Reshaping a nanobody against a DUF952 domain-containing protein

Target, a DUF952 domain-containing protein or one domain of it: MSASEIYKIINKDEWAAAEAAGVFKGASIDLTDGYIHFSTPAQAPETAALHFTGQEGLLLVSVSTDALGDALKWEASRGGDLFPHLYAPLEMSHVTRVDDLPVGTDGKHLFPAHVAAVGESS

Starting nanobody: QVQLVESGGGLVQAGGSLRLSCAASRSISGIGSMGWYRQAPGKQRELVADIYANGNTYYADSVKGRFTIARDNAKNTAYLQMNSLKPEDTAVYYCNAVNSKSYAEQLWGQGTQVTVSS

Computed backbone of the complex, before any changes:
Amino acid sequence: MSASEIYKIINKDEWAAAEAAGVFKGASIDLTDGYIHFSTPAQAPETAALHFTGQEGLLLVSVSTDALGDALKWEASRGGDLFPHLYAPLEMSHVTRVDDLPVGTDGKHLFPAHVAAVGESS
Amino acid sequence: QVQLVESGGGLVQAGGSLRLSCAASRSISGIGSMGWYRQAPGKQRELVADIYANGNTYYADSVKGRFTIARDNAKNTAYLQMNSLKPEDTAVYYCNAVNSKSYAEQLWGQGTQVTVSS
Repeated sequence: MSASEIYKIINKDEWAAAEAAGVFKGASIDLTDGYIHFSTPAQAPETAALHFTGQEGLLLVSVSTDALGDALKWEASRGGDLFPHLYAPLEMSHVTRVDDLPVGTDGKHLFPAHVAAVGESS
Repeated sequence: QVQLVESGGGLVQAGGSLRLSCAASRSISGIGSMGWYRQAPGKQRELVADIYANGNTYYADSVKGRFTIARDNAKNTAYLQMNSLKPEDTAVYYCNAVNSKSYAEQLWGQGTQVTVSS
């Protein structure tokens, strides 16, 4: 149903701007929709494959869902699955870790072990 | 280059009101959000209010119910109505605009002083 940790894939320069501002207000489609799109561990590899294939300079930003309260909504989106949507800016204090998301030789991104284990399921 | 032009700051008595304006110097495609940060002396800058292109808004808890943000998309202008002002609202207020295509393309105003006397 819901995950205890959710992820945002973002370009390093954009994340640096968010850190300098003290919050992340959303990027790309987030700004159009008026909420921040996140992915669960199971969803994040597919998100990378659909929207980020071959892109370098990406980060994987981890956020605990417990920190987000009622602003976090689980809403149907791509394919009818529930996706975590945050109806508030993301405070830097709610970020649990930031990992590089390097591209491999095949153009697919190499996820950290704590995410990759879930993403390997069929 | 696009610049943000801020206006509306000043000195006001506690309980009073001010309205801040922030306009882009020329249209830029895809402004995704506009809003205000504030910074009081010796404190970290904080996001006060934000409005997305679709009209969704955000307010810091410290200003909810007192501040209202609005946006004129045709003019790329945001307005911050600040009511029931308190001395703790004293700060430099900085307008911020974010490009919907790239979050790294942020614009910042020079800041406008708001001073609330007790």

The target site combines helical residues, including Asp13, Glu14, Ala21 and Leu31, with loop residues such as Val23, Lys25, Gly34, Ala88 and Pro89. The nanobody meets it with its three CDR loops and part of its framework. Numbering runs sequentially along each chain, without an antibody scheme, and residues belong to the nanobody unless marked as the target's.

All structures and outcomes here are computed, and none has been tested by experiment. Each variant is built from and compared with the best design so far, the incumbent.

Ser33 in CDR1 hydrogen-bonds to target Lys25. What does Ser33→Ala do?

Result: Predicted affinity is about level, and the starting design stays. Alanine only grazes target Lys25 and Leu31. Several other groups engage the lysine, which may make this hydrogen bond dispensable.

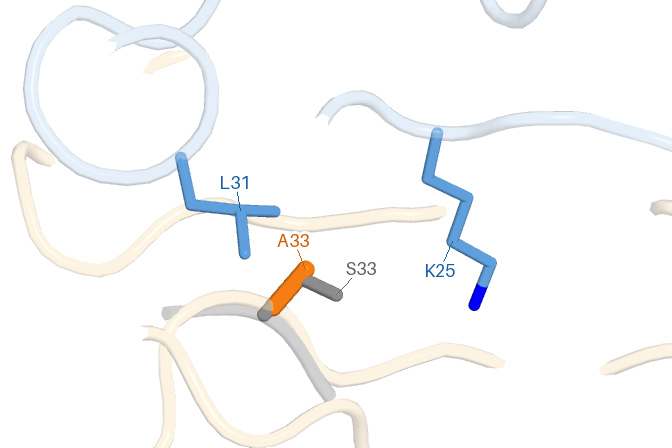
Ser33→Ala beside target Lys25 and Leu31, with the old side chain gray, the new one orange and target residues blue. The close-ups each come from a single predicted structure, whose polar contacts are dashed; only those that persist from model to model count as bonds in the text.

Tyr58 in CDR2 rests against target Ala88 and Pro89. How does Tyr58→Trp fare?

Result: The modelled interface improves, and this variant becomes the incumbent. Tryptophan keeps the same partners, and its broader ring probably covers their nonpolar surface more fully. The gain comes even though Tyr103 in CDR3 loses contacts with target Val23 and Lys25.

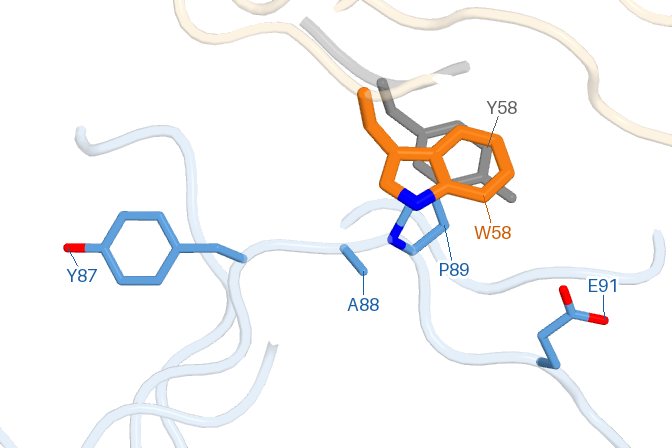
Tyr58→Trp with target Tyr87, Ala88, Pro89 and Glu91.

Asn96 in CDR3 hydrogen-bonds to target Lys25. What follows from Asn96→Asp?

Result: Predicted affinity rises, and Asp96 is carried forward. The hydrogen bond becomes a salt bridge, joining the one from Asp50. Aspartate has nearly the shape of asparagine, so it likely adds charge attraction without disturbing the fit.

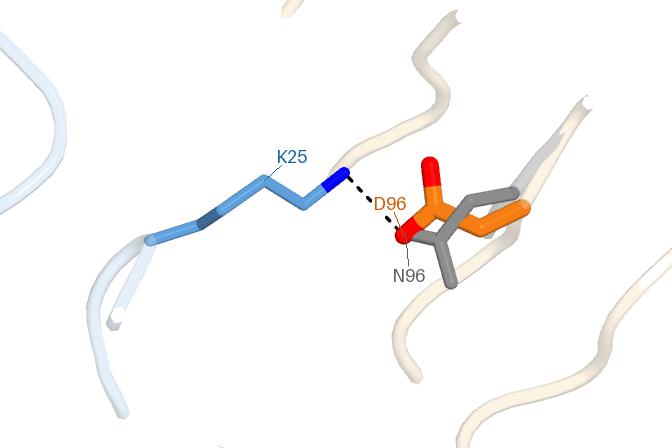
Asn96→Asp with target Lys25.

Glu105 in CDR3 has no lasting contact with the target. Does Glu105→Ile matter?

Result: The swap is computed to be neutral and is not kept. Isoleucine finds no steady partner either, so the change in chemistry appears to have little to act on.

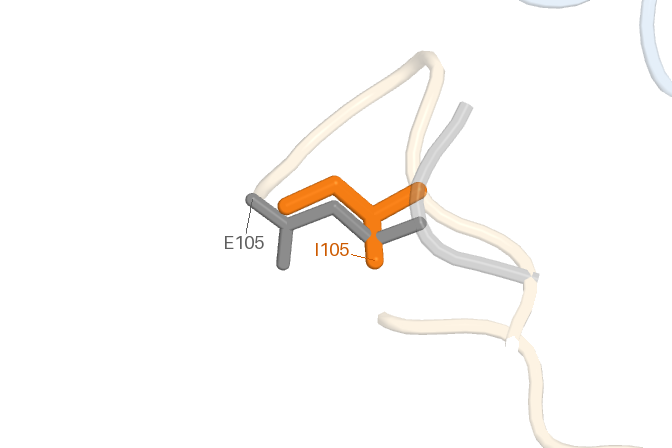
Glu105→Ile, with no target residue near enough to draw.

Gly32 in CDR1 just brushes target Leu31. What happens with Gly32→Asn?

Result: The modelled interface deteriorates, so glycine stays. Asparagine lies against target Leu31 and hydrogen-bonds to target Thr32, while Asn56 loses its packing against target Gly34. The added side chain may nudge the neighboring loop or strain a backbone suited to glycine. A new hydrogen bond need not be a net gain.

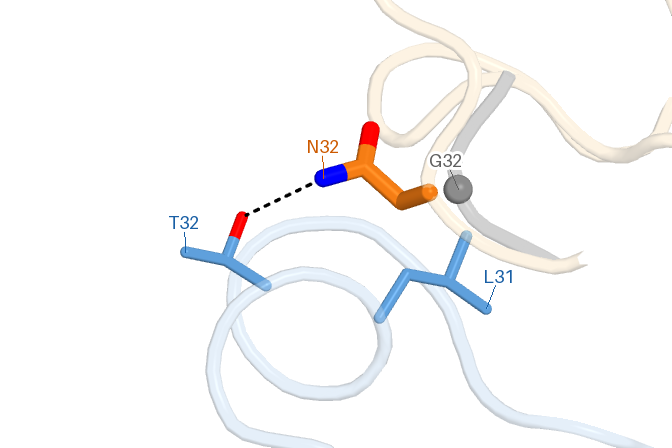
Gly32→Asn with target Leu31 and Thr32.

Gly35 in CDR1 lies at the edge of contact with target Lys25, and Trp58 covers target Ala88 and Pro89. How do Gly35→Arg and Trp58→Gln fare together?

Result: The pair is computed to be strongly unfavorable and is dropped. No reliable binding pose emerges. Arginine could crowd and repel the lysine, and glutamine gives up the aromatic surface, but their effects cannot be separated.

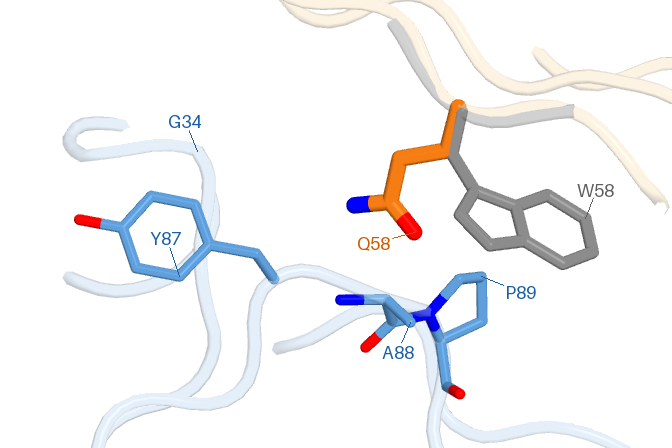
Trp58→Gln near target Gly34, Tyr87, Ala88 and Pro89, with the variant laid onto the earlier design's pose.

With Trp58 and Asp96 in place, Ser33 still hydrogen-bonds to target Lys25. What does Ser33→Ala do here?

Result: The modelled interface is about as good as before, and the incumbent stands. Alanine skims target Lys25 and Leu31, while framework Tyr37 gains contact with the lysine. The salt bridges presumably hold it well enough without the hydroxyl.

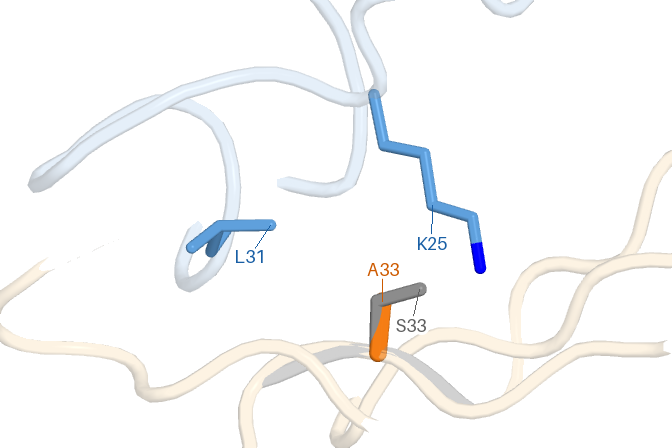
Ser33→Ala with target Lys25 and Leu31.

Asn99 in CDR3 makes only glancing contact with target Leu31. What comes of Asn99→Thr?

Result: Predicted affinity holds steady, and the swap is set aside. Threonine is just as peripheral. Other CDR3 residues gain contacts, including a backbone hydrogen bond from Lys101 to target Ser28, while Tyr37 and Asn56 lose packing. These shifts may cancel.

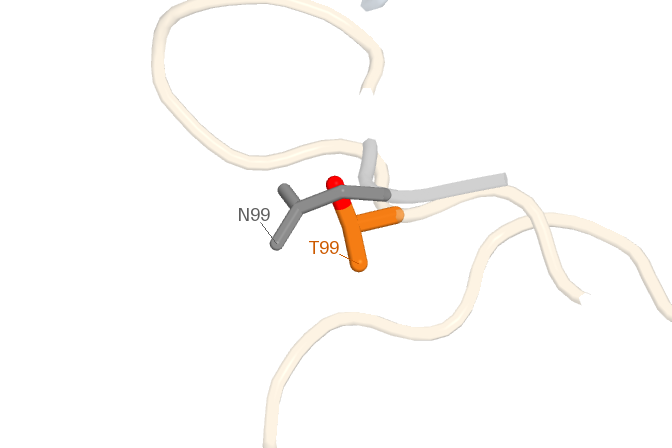
Asn99→Thr, with no target residue within drawing range.

Tyr52 in CDR2 hydrogen-bonds to the backbone of target Lys25 and packs against target Leu31 and Gly34. Tyr103 lies against target Glu14, Ala17, Ala18 and Gly26 and hydrogen-bonds to the backbone of target Val23. What do Tyr52→Glu and Tyr103→His do together?

Result: Predicted affinity falls sharply, and both tyrosines stay. The model cannot place the nanobody with confidence. Losing two large, well-connected side chains is a plausible cause, though neither swap can be blamed individually.

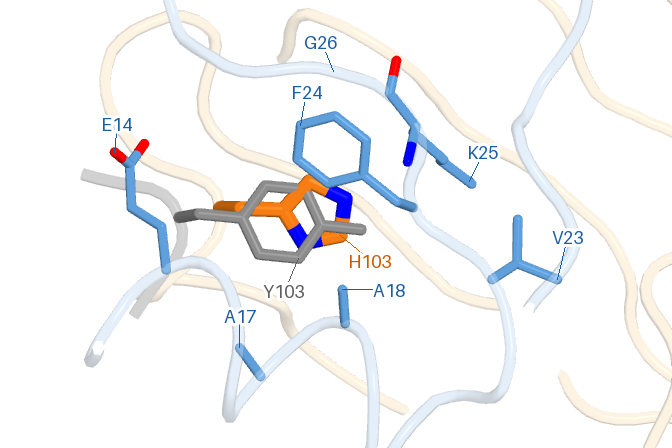
Tyr103→His with target Glu14, Ala17, Ala18 and Val23 through Gly26.

In CDR3, Ala104 lightly touches target Asp13 and Ala17, and Glu105 has no steady partner. What about Ala104→Glu with Glu105→Ile?

Result: The pair is computed to be favorable, giving a new incumbent. Glu104 makes no lasting contact, but Ile105 now packs against target Asp13 and Glu14, while Tyr103 lets go of that glutamate. Since isoleucine alone made no difference, Glu104 may reposition the loop so that Ile105 can reach the helix. Glu104 is not tested alone.

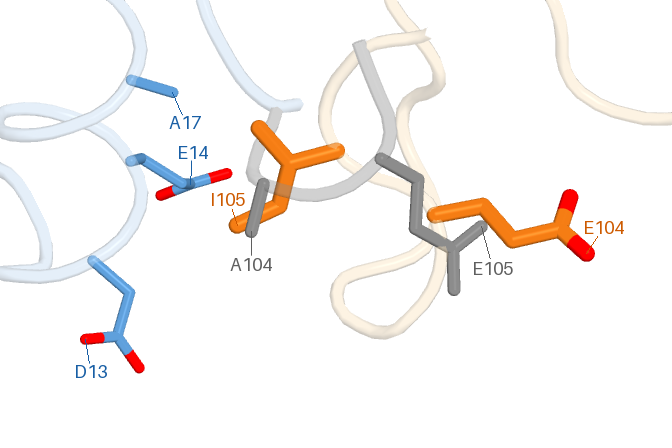
Ala104→Glu and Glu105→Ile with target Asp13, Glu14 and Ala17.

Ala53 in CDR2 sits just within reach of target Leu31. Does Ala53→Ser change anything?

Result: The swap is computed to make little difference, so alanine remains. Serine grazes the same leucine, and its hydroxyl apparently finds no partner on the target.

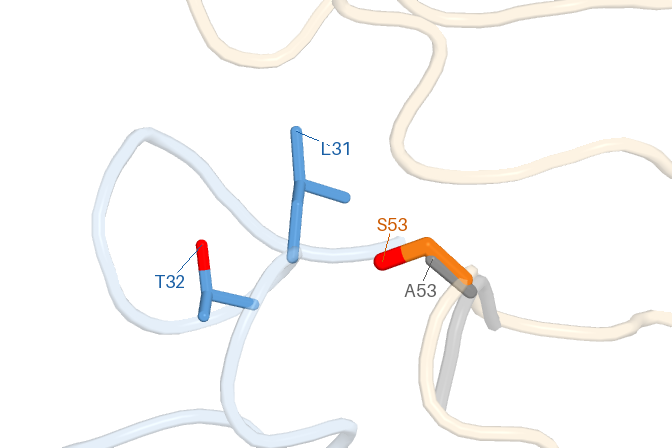
Ala53→Ser with target Leu31 and Thr32.

Trp58 rests on target Ala88 and Pro89, and Ile105 on target Asp13 and Glu14. What happens when Trp58→Tyr and Ile105→Glu restore the starting residues?

Result: The modelled interface deteriorates markedly, and the incumbent is unchanged. Tyrosine keeps the same partners, but Glu105 has none, and framework Tyr37 and Trp108 lose their hold on target Val23 and Ala21. The smaller ring may contribute, as may having both Glu104 and Glu105 near an acidic helix.

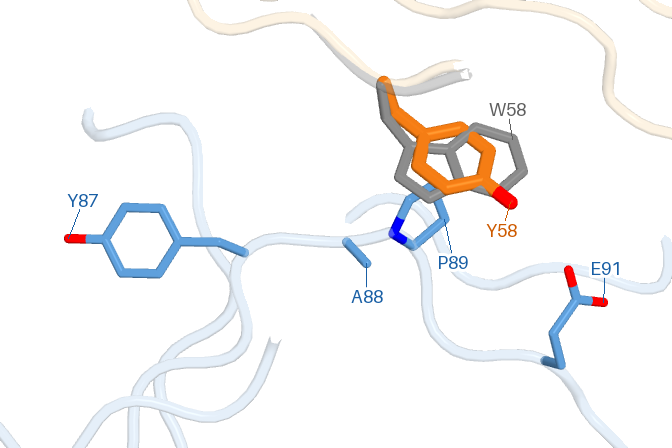
Trp58→Tyr with target Tyr87, Ala88, Pro89 and Glu91.

Tyr52 bonds to the backbone of target Lys25 while packing against target Leu31 and Gly34. How does Tyr52→Met fare?

Result: Predicted affinity falls steeply, and the variant is discarded. Methionine still packs against both residues but cannot replace the hydrogen bond, and Tyr37, Asn56 and Ile105 lose contacts. Nonpolar contact alone seems insufficient here, with the hydroxyl, the rigid ring or both being missed.

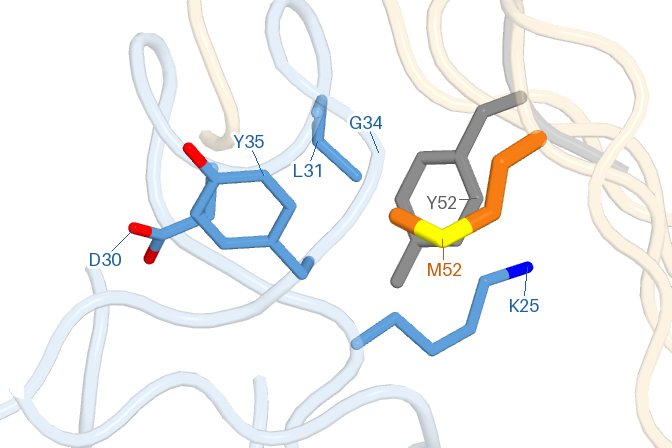
Tyr52→Met with target Lys25, Asp30, Leu31, Gly34 and Tyr35.

Ser33 retains its hydrogen bond to target Lys25 now that Glu104 and Ile105 are present. What is the effect of Ser33→Ala in this setting?

Result: Predicted affinity again scarcely moves, and serine stays. Alanine brushes target Lys25 and Leu31 with no shifts elsewhere, reinforcing the inference that this hydrogen bond adds little.

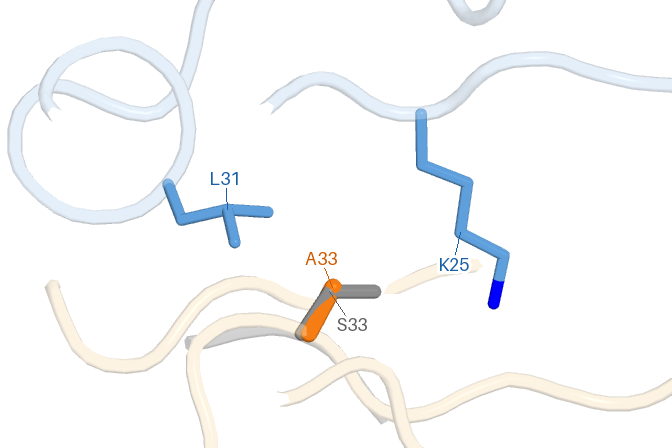
Ser33→Ala next to target Lys25 and Leu31.

Tyr52 spans target Leu31, Gly34 and the Lys25 backbone. What does Tyr52→Val do?

Result: This swap is computed to be highly unfavorable and is not adopted. Valine hardly reaches target Leu31 and Gly34, the hydrogen bond is gone, and Asn56 and Ile105 lose packing. Together with the methionine variant, this suggests that the position needs both reach and a polar tip.

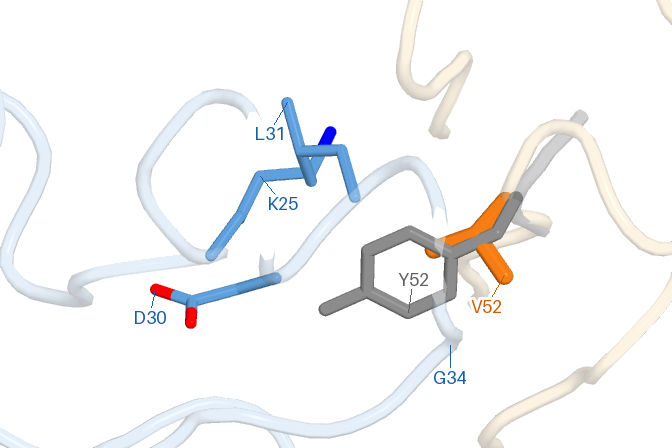
Tyr52→Val with target Lys25, Asp30, Leu31 and Gly34.

Asp96 forms a salt bridge with target Lys25. What follows from Asp96→Met?

Result: The modelled interface deteriorates badly, so aspartate is retained. Methionine only skims target Ala21 and Lys25, and Ile105 leaves the helix as Tyr103 regains contacts there. Across the residues tried, a charged partner appears to suit the lysine best, a neutral hydrogen bond less, and a nonpolar chain least.

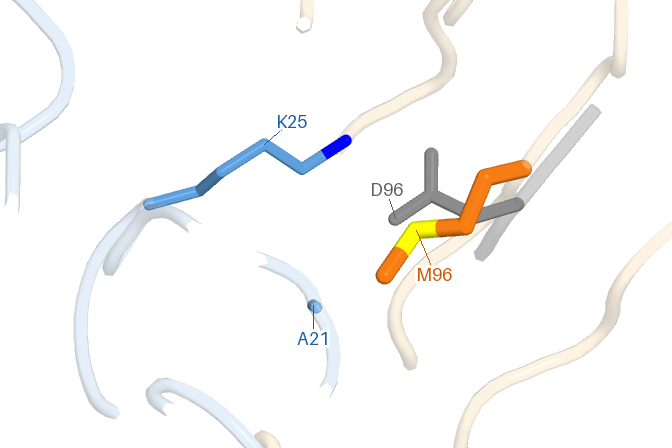
Asp96→Met with target Ala21 and Lys25.

Asp50 in CDR2 packs against target Lys25 and also forms a salt bridge with it. What comes of Asp50→Gly?

Result: Predicted affinity falls a long way, and the incumbent remains. Glycine makes no steady contact, and Ile105 loses target Asp13 and Glu14. Asp96 apparently cannot make up for the missing charge and packing.

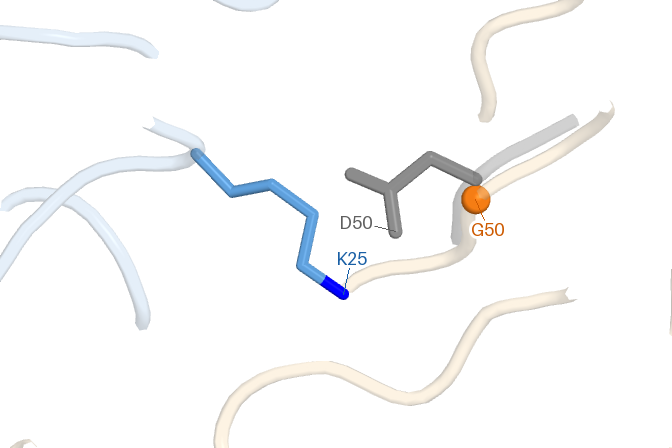
Asp50→Gly with target Lys25.

Ser100 in CDR3 has only slight contact with target Leu31. How does Ser100→Asn fare?

Result: The modelled interface is essentially no better or worse, and the swap is not kept. Asparagine does settle against the leucine, but a polar amide probably gains little from a nonpolar neighbor.

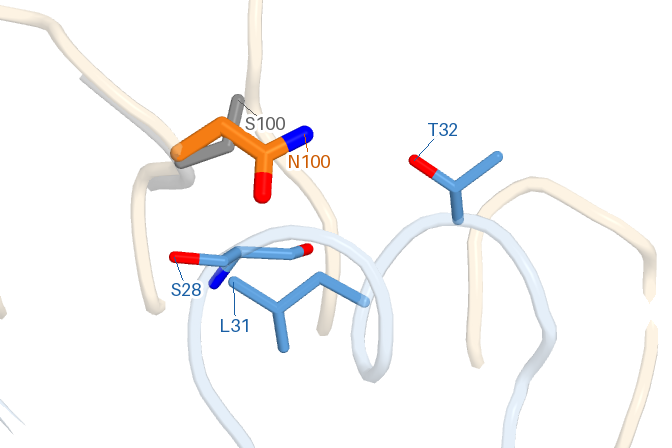
Ser100→Asn with target Ser28, Leu31 and Thr32.

The best design overall carries Tyr58→Trp, Asn96→Asp, Ala104→Glu and Glu105→Ile. Its interface is modelled with confidence and is predicted to be far better than the starting one.

Final nanobody: QVQLVESGGGLVQAGGSLRLSCAASRSISGIGSMGWYRQAPGKQRELVADIYANGNTWYADSVKGRFTIARDNAKNTAYLQMNSLKPEDTAVYYCDAVNSKSYEIQLWGQGTQVTVSS

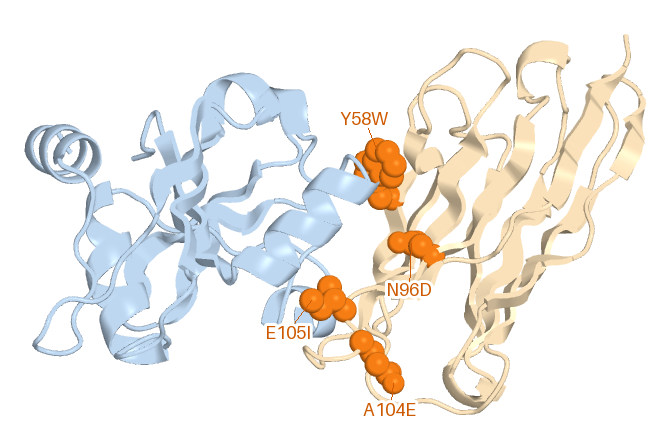
The whole final complex, with the target pale blue, the nanobody pale orange and the changed side chains as orange spheres.

The predictions favor a binder built around target Lys25, with aspartates at 50 and 96 meeting its charge and Tyr52 bonding to its backbone while covering target Leu31 and Gly34. They prefer tryptophan's broad ring at 58, over target Ala88 and Pro89, and isoleucine at 105, against target Asp13 and Glu14, when Glu104 accompanies it. Framework Tyr37, Leu47 and Trp108 supply further packing, though they are never varied.

Positions 33, 53, 99 and 100 tolerate the modest swaps tried, without predicted gain. The models argue against removing either aspartate, replacing Tyr52 with an aliphatic side chain, or enlarging Gly32 to asparagine. Less certainly, because the evidence comes from paired swaps, they discourage arginine near target Lys25 and glutamates at both 104 and 105.